User: The target is a peptidyl-prolyl cis-trans isomerase from Pseudomonadota.

Target sequence: MTSKLQFQDLTIGTGKTAERGALITAHYTGYLPDGTVFDSSHHRGQPFEAVIGTGRVIKGWDVGVLGGEYAQKIGYQAQVENPANLIAMQVGGKRKLIVPSHLAYGERQIGKIPPNSDLTFEIELLDVKTRD

Starting minibinder: MKKVKMTRKQFKKAMKKLAEDFPLYYETVLNIMKQNGLVKIDTADPEELIKAIDKMTDEQLQKAVDLYFEYMELLSQ

Predicted starting complex, target first:
């Protein structure tokens, strides 16, 4: 059980930087606290695509991908462990996130995810498209 | 290309299966619907979404189904 988003950069990307409102393409695997996989873009056979930073994905993803400066702008800096070290992801990057339940699905049971589950995601950022 | 239509029953089944198999995709579709004013629920609870779908007008249902296919077909290409 954790109260703050935790992260570990496994690979620092060198490509385009994720920014609020961008369409990101990513592979991910999500794990329950006991280590079992509850969700994976690999299992679907296609990368995940979503607009980031606009509340279309769980808050842990918006904050975890866009970083500590974004968290500060939306008033979530206190929800992030060491937010100054959480940089916006760049294409080619891989990041592990430990997402407290209140930044994920909260008290609800969703599919195989029990209530109040802290979740671990491994995210590989494959592409970032902006509106220009 | 002609839009594929779902009945209300089919759409409920599709969303329940999505929540079971791919919670992140489910949450994304749900939030797209919320941002389009089609549902007003505070939770991602699939049973609350099912109740909301039952309350949709046919016009709202069609728009929700269109958004679902736009998102899910994009992912499958």
């Amino acid at each position: 059980m954790t109260s703050k988003l935790q992260f570990q950069d496994l690979t620092i990307g060198t490509g385009k930087t994720a920014e609020r409102g961008a369409l990101i393409t990513a592979h991910y695997t999500g794990y329950l606290p006991d280590g079992t996989v509850f969700d994976s873009s690999h299992h679907r056979g296609q990368p995940f695509e979503a607009v980031i930073g606009t509340g279309r994905v769980i808050k842990g993803w918006d904050v975890g991908v866009l970083g500590g400066e974004y968290a500060q702008k939306i008033g979530y800096q206190a929800q992030v462990e060491n937010p100054a070290n959480l940089i916006a992801m760049q294409v080619g990057g891989k990041r592990k996130l430990i997402v407290p339940s209140h930044l994920a699905y909260g008290e609800r049971q969703i599919g195989k995810i029990p209530p109040n589950s802290d979740l671990t995601f491994e995210i590989e950022l494959l592409d970032v498209k902006t509106r220009d | 290309m002609k839009k594929v239509k779902m009945t209300r029953k089919q759409f409920k089944k599709a969303m329940k299966k999505l929540a079971e198999d791919f919670p992140l995709y489910y949450e994304t579709v749900l939030n797209i619907m919320k941002q389009n004013g089609l549902v007003k629920i505070d939770t991602a609870d699939p049973e609350e979404l099912i109740k909301a779908i039952d309350k949709m007008t046919d016009e709202q249902l069609q728009k929700a189904v269109d958004l679902y296919f736009e998102y899910m077909e994009l992912l499958s290409q």

All structures, gains, losses and neutral results here are computed estimates, not measurements.

What does the binder mutant Asn31Tyr + Leu75Phe do?

Model: Asn31 hydrogen-bonds to the backbone of target Gly55 and Arg56, and Leu75 rests on target Phe48 and Glu49. Predicted affinity falls sharply, with no reliable binding pose. Either new ring may be too bulky.

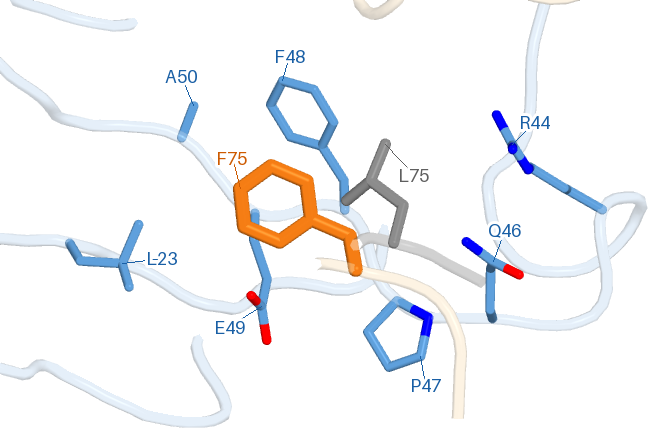
Leu75Phe near target Phe48 and Glu49, with the old side chain gray, the new orange and target residues blue. These views use one predicted model apiece and draw its polar contacts as dashes; the discussion ignores those that don't recur across predictions.

User: And Leu24Glu + Glu27Gln?

Model: Leu24 sits among target Tyr28, Phe48 and Trp61, and Glu27 against target Ile58 and Tyr105. Computed binding goes down steeply, leaving no dependable pose. Burying a charge among aromatic rings is the likeliest problem.

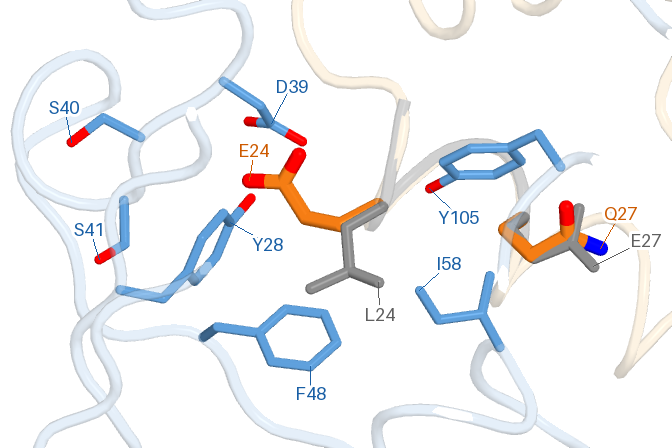
Leu24Glu + Glu27Gln overlaid on the baseline pose, near target Tyr28, Phe48 and Tyr105.

User: What about Phe22Leu + Ile32Glu?

Model: Phe22 touches target Asp39, His43 and Arg44, and Ile32 touches target Arg56. The pair is predicted to be very damaging. No trustworthy pose emerges, so lost packing is only a guess.

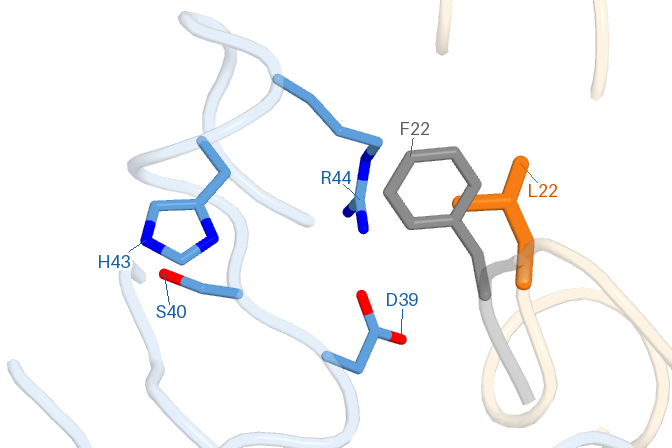
Phe22Leu beside target Asp39, His43 and Arg44.

User: Thr28Arg + Tyr71Asn?

Model: Both original residues hydrogen-bond to the target backbone, at Arg56 and Glu49 respectively. Predicted affinity is much lower, and the pose uncertain. Arginine may not fit, or asparagine may not reach.

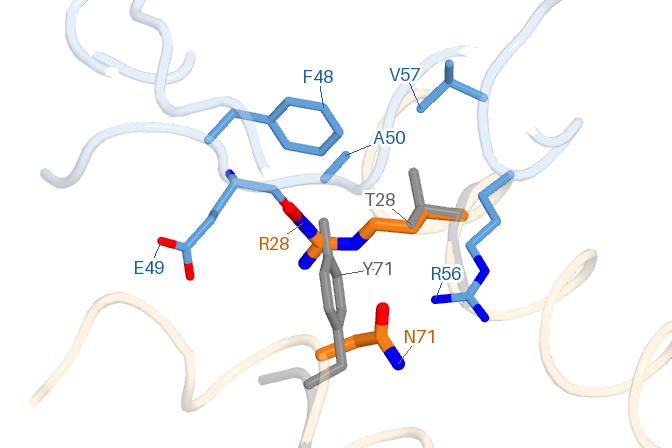
Thr28Arg + Tyr71Asn near target Glu49 and Arg56.

User: How does Asp21Pro + Phe22Tyr + Leu24Val fare?

Model: Asp21 grazes target Phe38 and Asp39, Phe22 lies by target His43 and Arg44, and Leu24 fills the aromatic pocket. The swaps are predicted to be tolerated but are not kept. Val24 loses target Trp61, while binder Tyr25 gains a hydrogen bond to target Gln46, perhaps compensating.

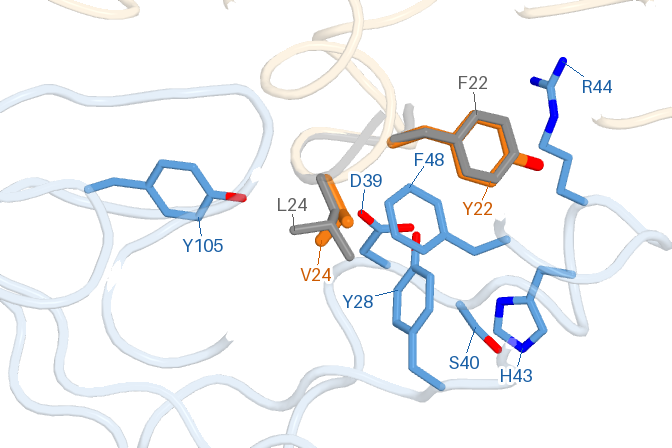
Phe22Tyr + Leu24Val near target Tyr28, Arg44 and Phe48.

User: Pro23Tyr + Thr43Ala?

Model: Pro23 nestles among target Phe38, Asp39, Tyr105, Ile110 and Ile113, and Thr43 meets target Arg108. Computed binding goes down. Tyr23 adds hydrogen bonds but stops packing against target Tyr105, and Ala43 hardly reaches the target. Proline's compact, rigid ring may suit this helix start better.

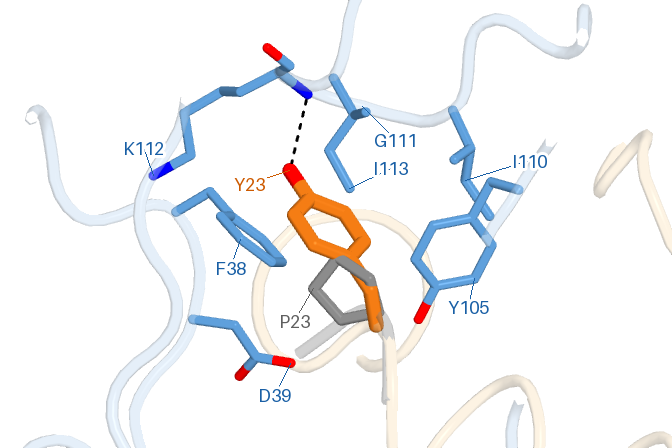
Pro23Tyr among target Phe38, Tyr105 and Ile113.

User: Tyr25Ile + Ile32Met + Thr43Ser?

Model: Tyr25 contacts target Tyr28, Arg44 and Phe48, Ile32 target Arg56, and Thr43 target Arg108. Predicted affinity rises greatly, and this becomes the baseline. Ile25 keeps target Arg44 and Phe48, Met32 keeps target Arg56, and Ser43 disengages. Binder Leu75 also reaches target Arg44. A smaller residue at 25 may let the helices settle closer, though no swap is isolated.

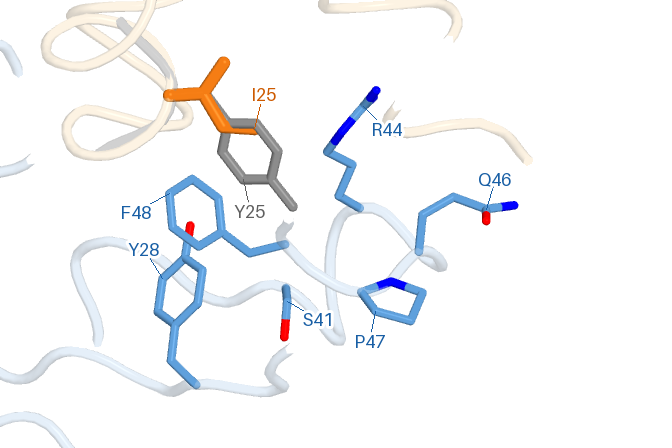
Tyr25Ile near target Tyr28, Arg44 and Phe48.

User: From there, Ile25Leu + Leu74Glu?

Model: Ile25 leans on target Arg44 and Phe48, and Leu74 on target Glu49. Predicted affinity is lower. Leu25 keeps the same partners, but Glu74 puts a negative charge beside target Glu49, suggesting repulsion.

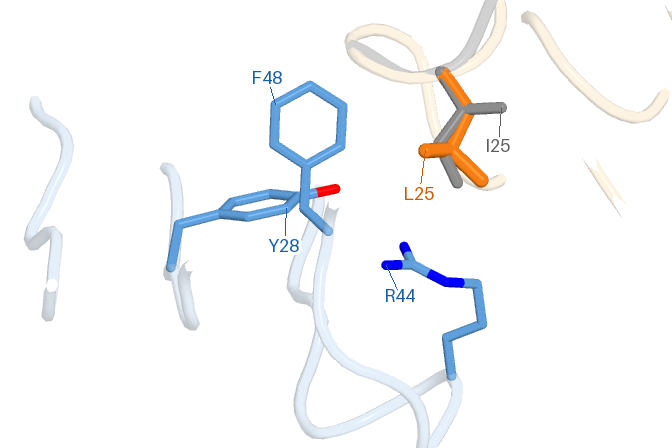
Ile25Leu beside target Arg44 and Phe48.

User: Phe22Trp + Glu27Asp?

Model: Phe22 now touches target Asp39 and Arg44, and Glu27 target Ile58 and Tyr105. Computed binding goes up, so both swaps join the baseline. Trp22 covers target His43 and Arg44, Asp27 retains only target Tyr105, and binder Glu48 gains a salt bridge to target Arg108. The broader ring and bridge may outweigh contacts lost by binder Pro23 and Leu24.

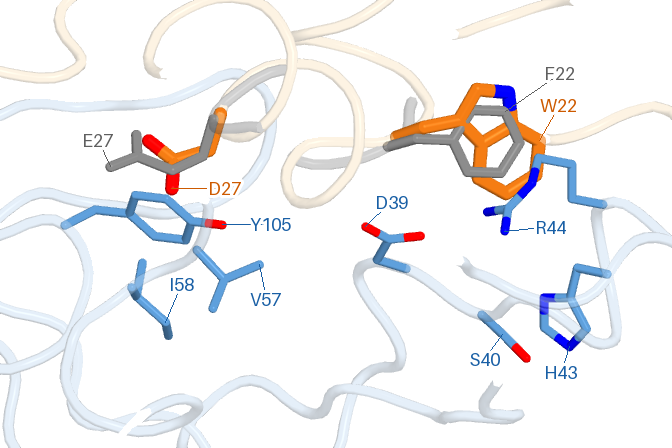
Phe22Trp + Glu27Asp near target His43, Arg44 and Tyr105.

User: Ile50Gly + Gln60Glu?

Model: Neither residue has a stable target contact. Predicted affinity is essentially unchanged, and the baseline stays. The replacements also lack steady contacts, which probably explains it.

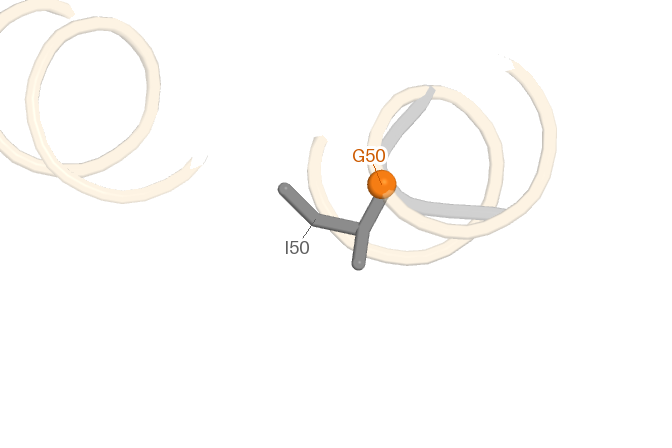
Ile50Gly, with no target residue close enough to show.

User: What happens with Tyr26Phe + Asp27His + Tyr71Gln?

Model: The old residues touch target Ile110, Tyr105 and Glu49, respectively. This mutant is predicted to be damaging. His27 adds target Ile58, but Phe26 and Gln71 pack less, and binder Thr28 and Gln35 lose hydrogen bonds to target Arg56. Those losses plausibly dominate.

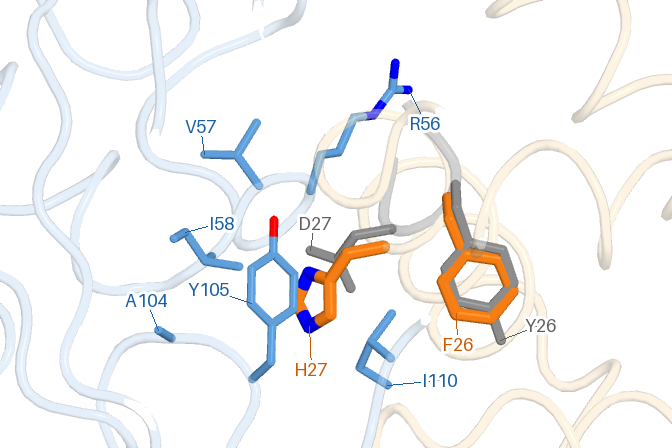
Tyr26Phe + Asp27His near target Ile58, Tyr105 and Ile110.

User: Trp22Phe + Asn31Ser?

Model: Trp22 covers target His43 and Arg44, while Asn31 bonds to the backbone of target Gly55 and Arg56. Predicted affinity falls. Phe22 trades target His43 for Asp39, and Ser31 loses the bond to target Arg56. Both may be too small.

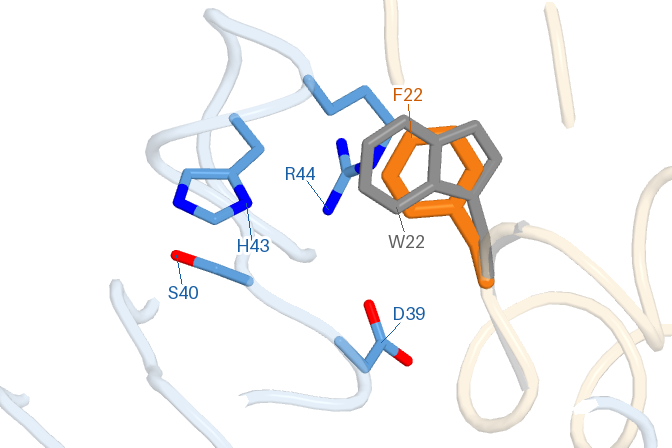
Trp22Phe beside target His43 and Arg44.

User: Asp21Glu + Ala44Arg + Leu75Lys?

Model: Binder Asp21 and Ala44 only brush the surface, whereas Leu75 presses on target Phe48 and Glu49. Computed binding goes down sharply. The new arginine reaches target Tyr105, but Lys75 disengages and binder Glu48 loses its salt bridge. Losing the leucine's hydrophobic contact probably contributes.

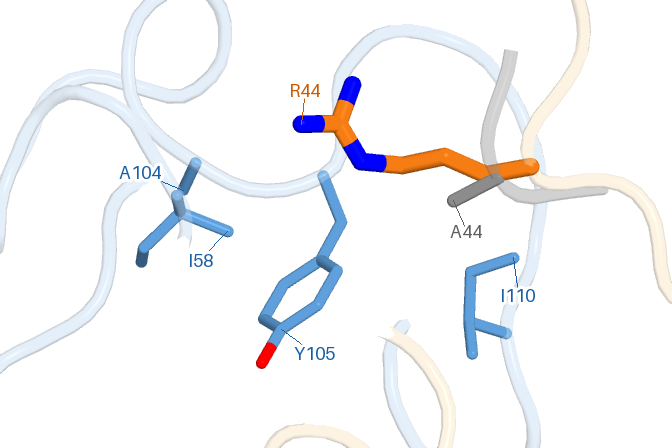
Ala44Arg near target Tyr105 and Ile110.

User: Glu20Asp + Asp21Glu?

Model: Glu20 touches target Gly111, and Asp21 skims target Phe38 and Asp39. Computed binding holds about level, and neither swap is kept. Both replacements remain acidic and peripheral, which likely limits their effect.

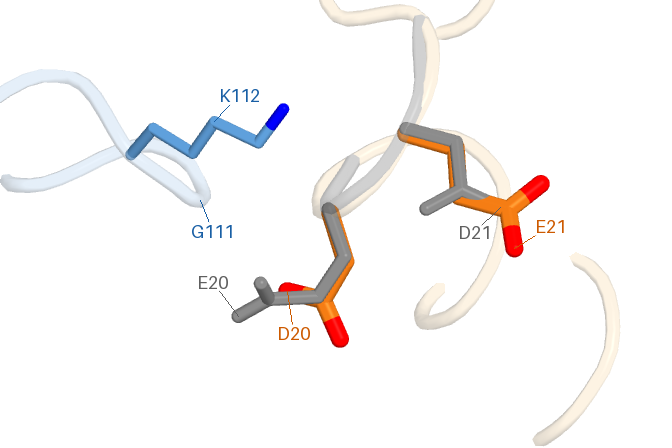
Glu20Asp + Asp21Glu with target Gly111 and Lys112.

User: Leu74Arg + Leu75Asn?

Model: Both leucines contact target Glu49, and Leu75 also target Phe48. Predicted affinity is lower. Arg74 and Asn75 form hydrogen bonds with target Gln46 and Glu49, apparently a poor exchange for nonpolar packing.

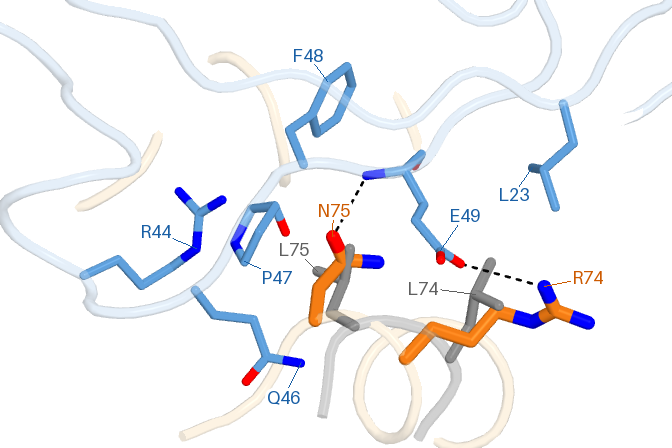
Leu74Arg + Leu75Asn near target Gln46, Phe48 and Glu49.

User: Pro23Phe + Asp27Ile + Ser76Ala?

Model: Pro23 now sits against target Asp39 and Ile113, Asp27 meets target Tyr105, and Ser76 grazes target Gln46. The combination is predicted to be severely damaging. Phe23 and Ile27 both gain partners, so contacts alone don't explain it. As with Tyr23, replacing proline with a bulky ring may strain the fit.

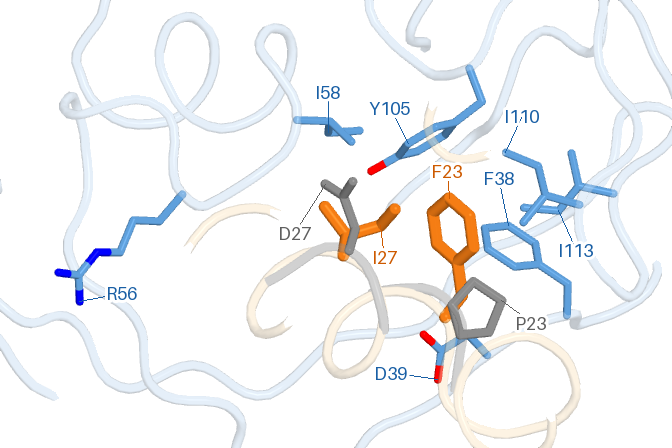
Pro23Phe + Asp27Ile near target Phe38, Ile58 and Tyr105.

User: Glu20Asp + Asp27Ile?

Model: Glu20 contacts target Gly111, and Asp27 target Tyr105. This pair is predicted to be advantageous and becomes the baseline. Ile27 spans target Ile58 and Tyr105, and binder Pro23 and Leu24 regain contacts with that tyrosine. Since Glu20Asp appears in an earlier neutral mutant, isoleucine matching a hydrophobic patch is the likelier cause. That also casts suspicion on Pro23Phe in the previous mutant.

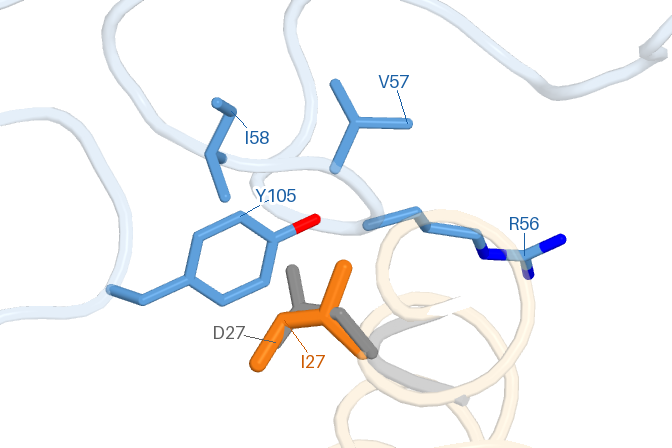
Asp27Ile beside target Ile58 and Tyr105.

User: Leu24Thr + Thr28Asn + Asp45Trp?

Model: Leu24 fills the aromatic pocket, Thr28 now makes only glancing contacts, and Asp45 forms a salt bridge with target Arg108. Predicted affinity falls. Thr24 adds a hydrogen bond to target Asp39 but loses target Trp61, and Asn28 meets target Arg56. Trp45 still touches target Arg108, but the bridges from binder positions 45 and 48 disappear. Poorer pocket filling and lost charge pairing could both matter.

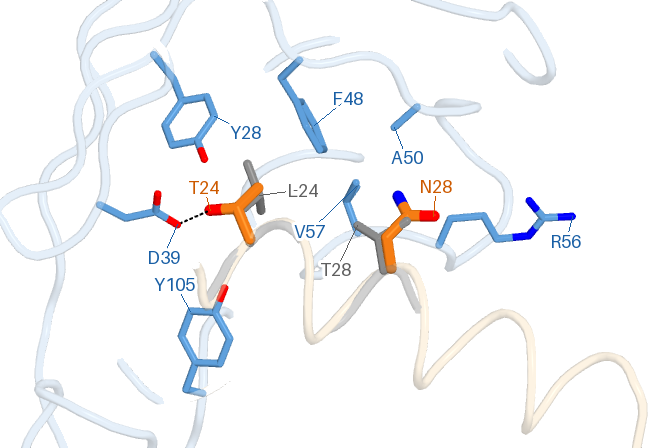
Leu24Thr + Thr28Asn near target Tyr28, Asp39 and Arg56.

User: Which design is best overall, and what does this target want?

Model: The best carries Glu20Asp + Phe22Trp + Tyr25Ile + Glu27Ile + Ile32Met + Thr43Ser, with a confidently modelled interface and far higher predicted affinity than the start.

Its sequence: MKKVKMTRKQFKKAMKKLADDWPLIYITVLNMMKQNGLVKIDSADPEELIKAIDKMTDEQLQKAVDLYFEYMELLSQ

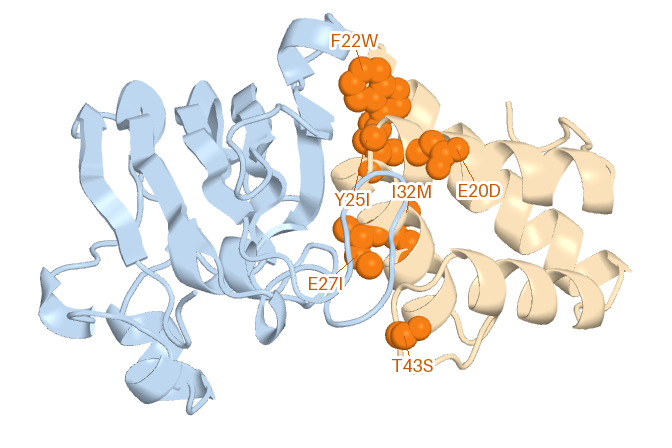
The final complex, with the target pale blue, the binder pale orange and changed side chains as orange spheres.

The predictions favor a hydrophobic core at binder positions 22 to 27. Tryptophan at 22 covers target His43 and Arg44, proline suits 23, and leucine at 24 fills the pocket of target Tyr28, Phe48 and Trp61. Isoleucines fit at 25, against target Arg44 and Phe48, and at 27, against target Ile58 and Tyr105.

Around that core, they favor binder Asn31 and Gln35 hydrogen-bonding to the target's Thr54 to Arg56 loop, with binder Met32 alongside. Acidic residues at binder 45 and 48 pair with target Arg108, while binder Tyr71, Leu74 and Leu75 cover the strand bearing target Phe48 and Glu49.

They disfavor aromatic rings at binder 23, polar or charged residues at 24, 74 and 75, and losing the Asn31 hydrogen bonds. Because every mutant combines swaps, these preferences for individual positions remain inferences.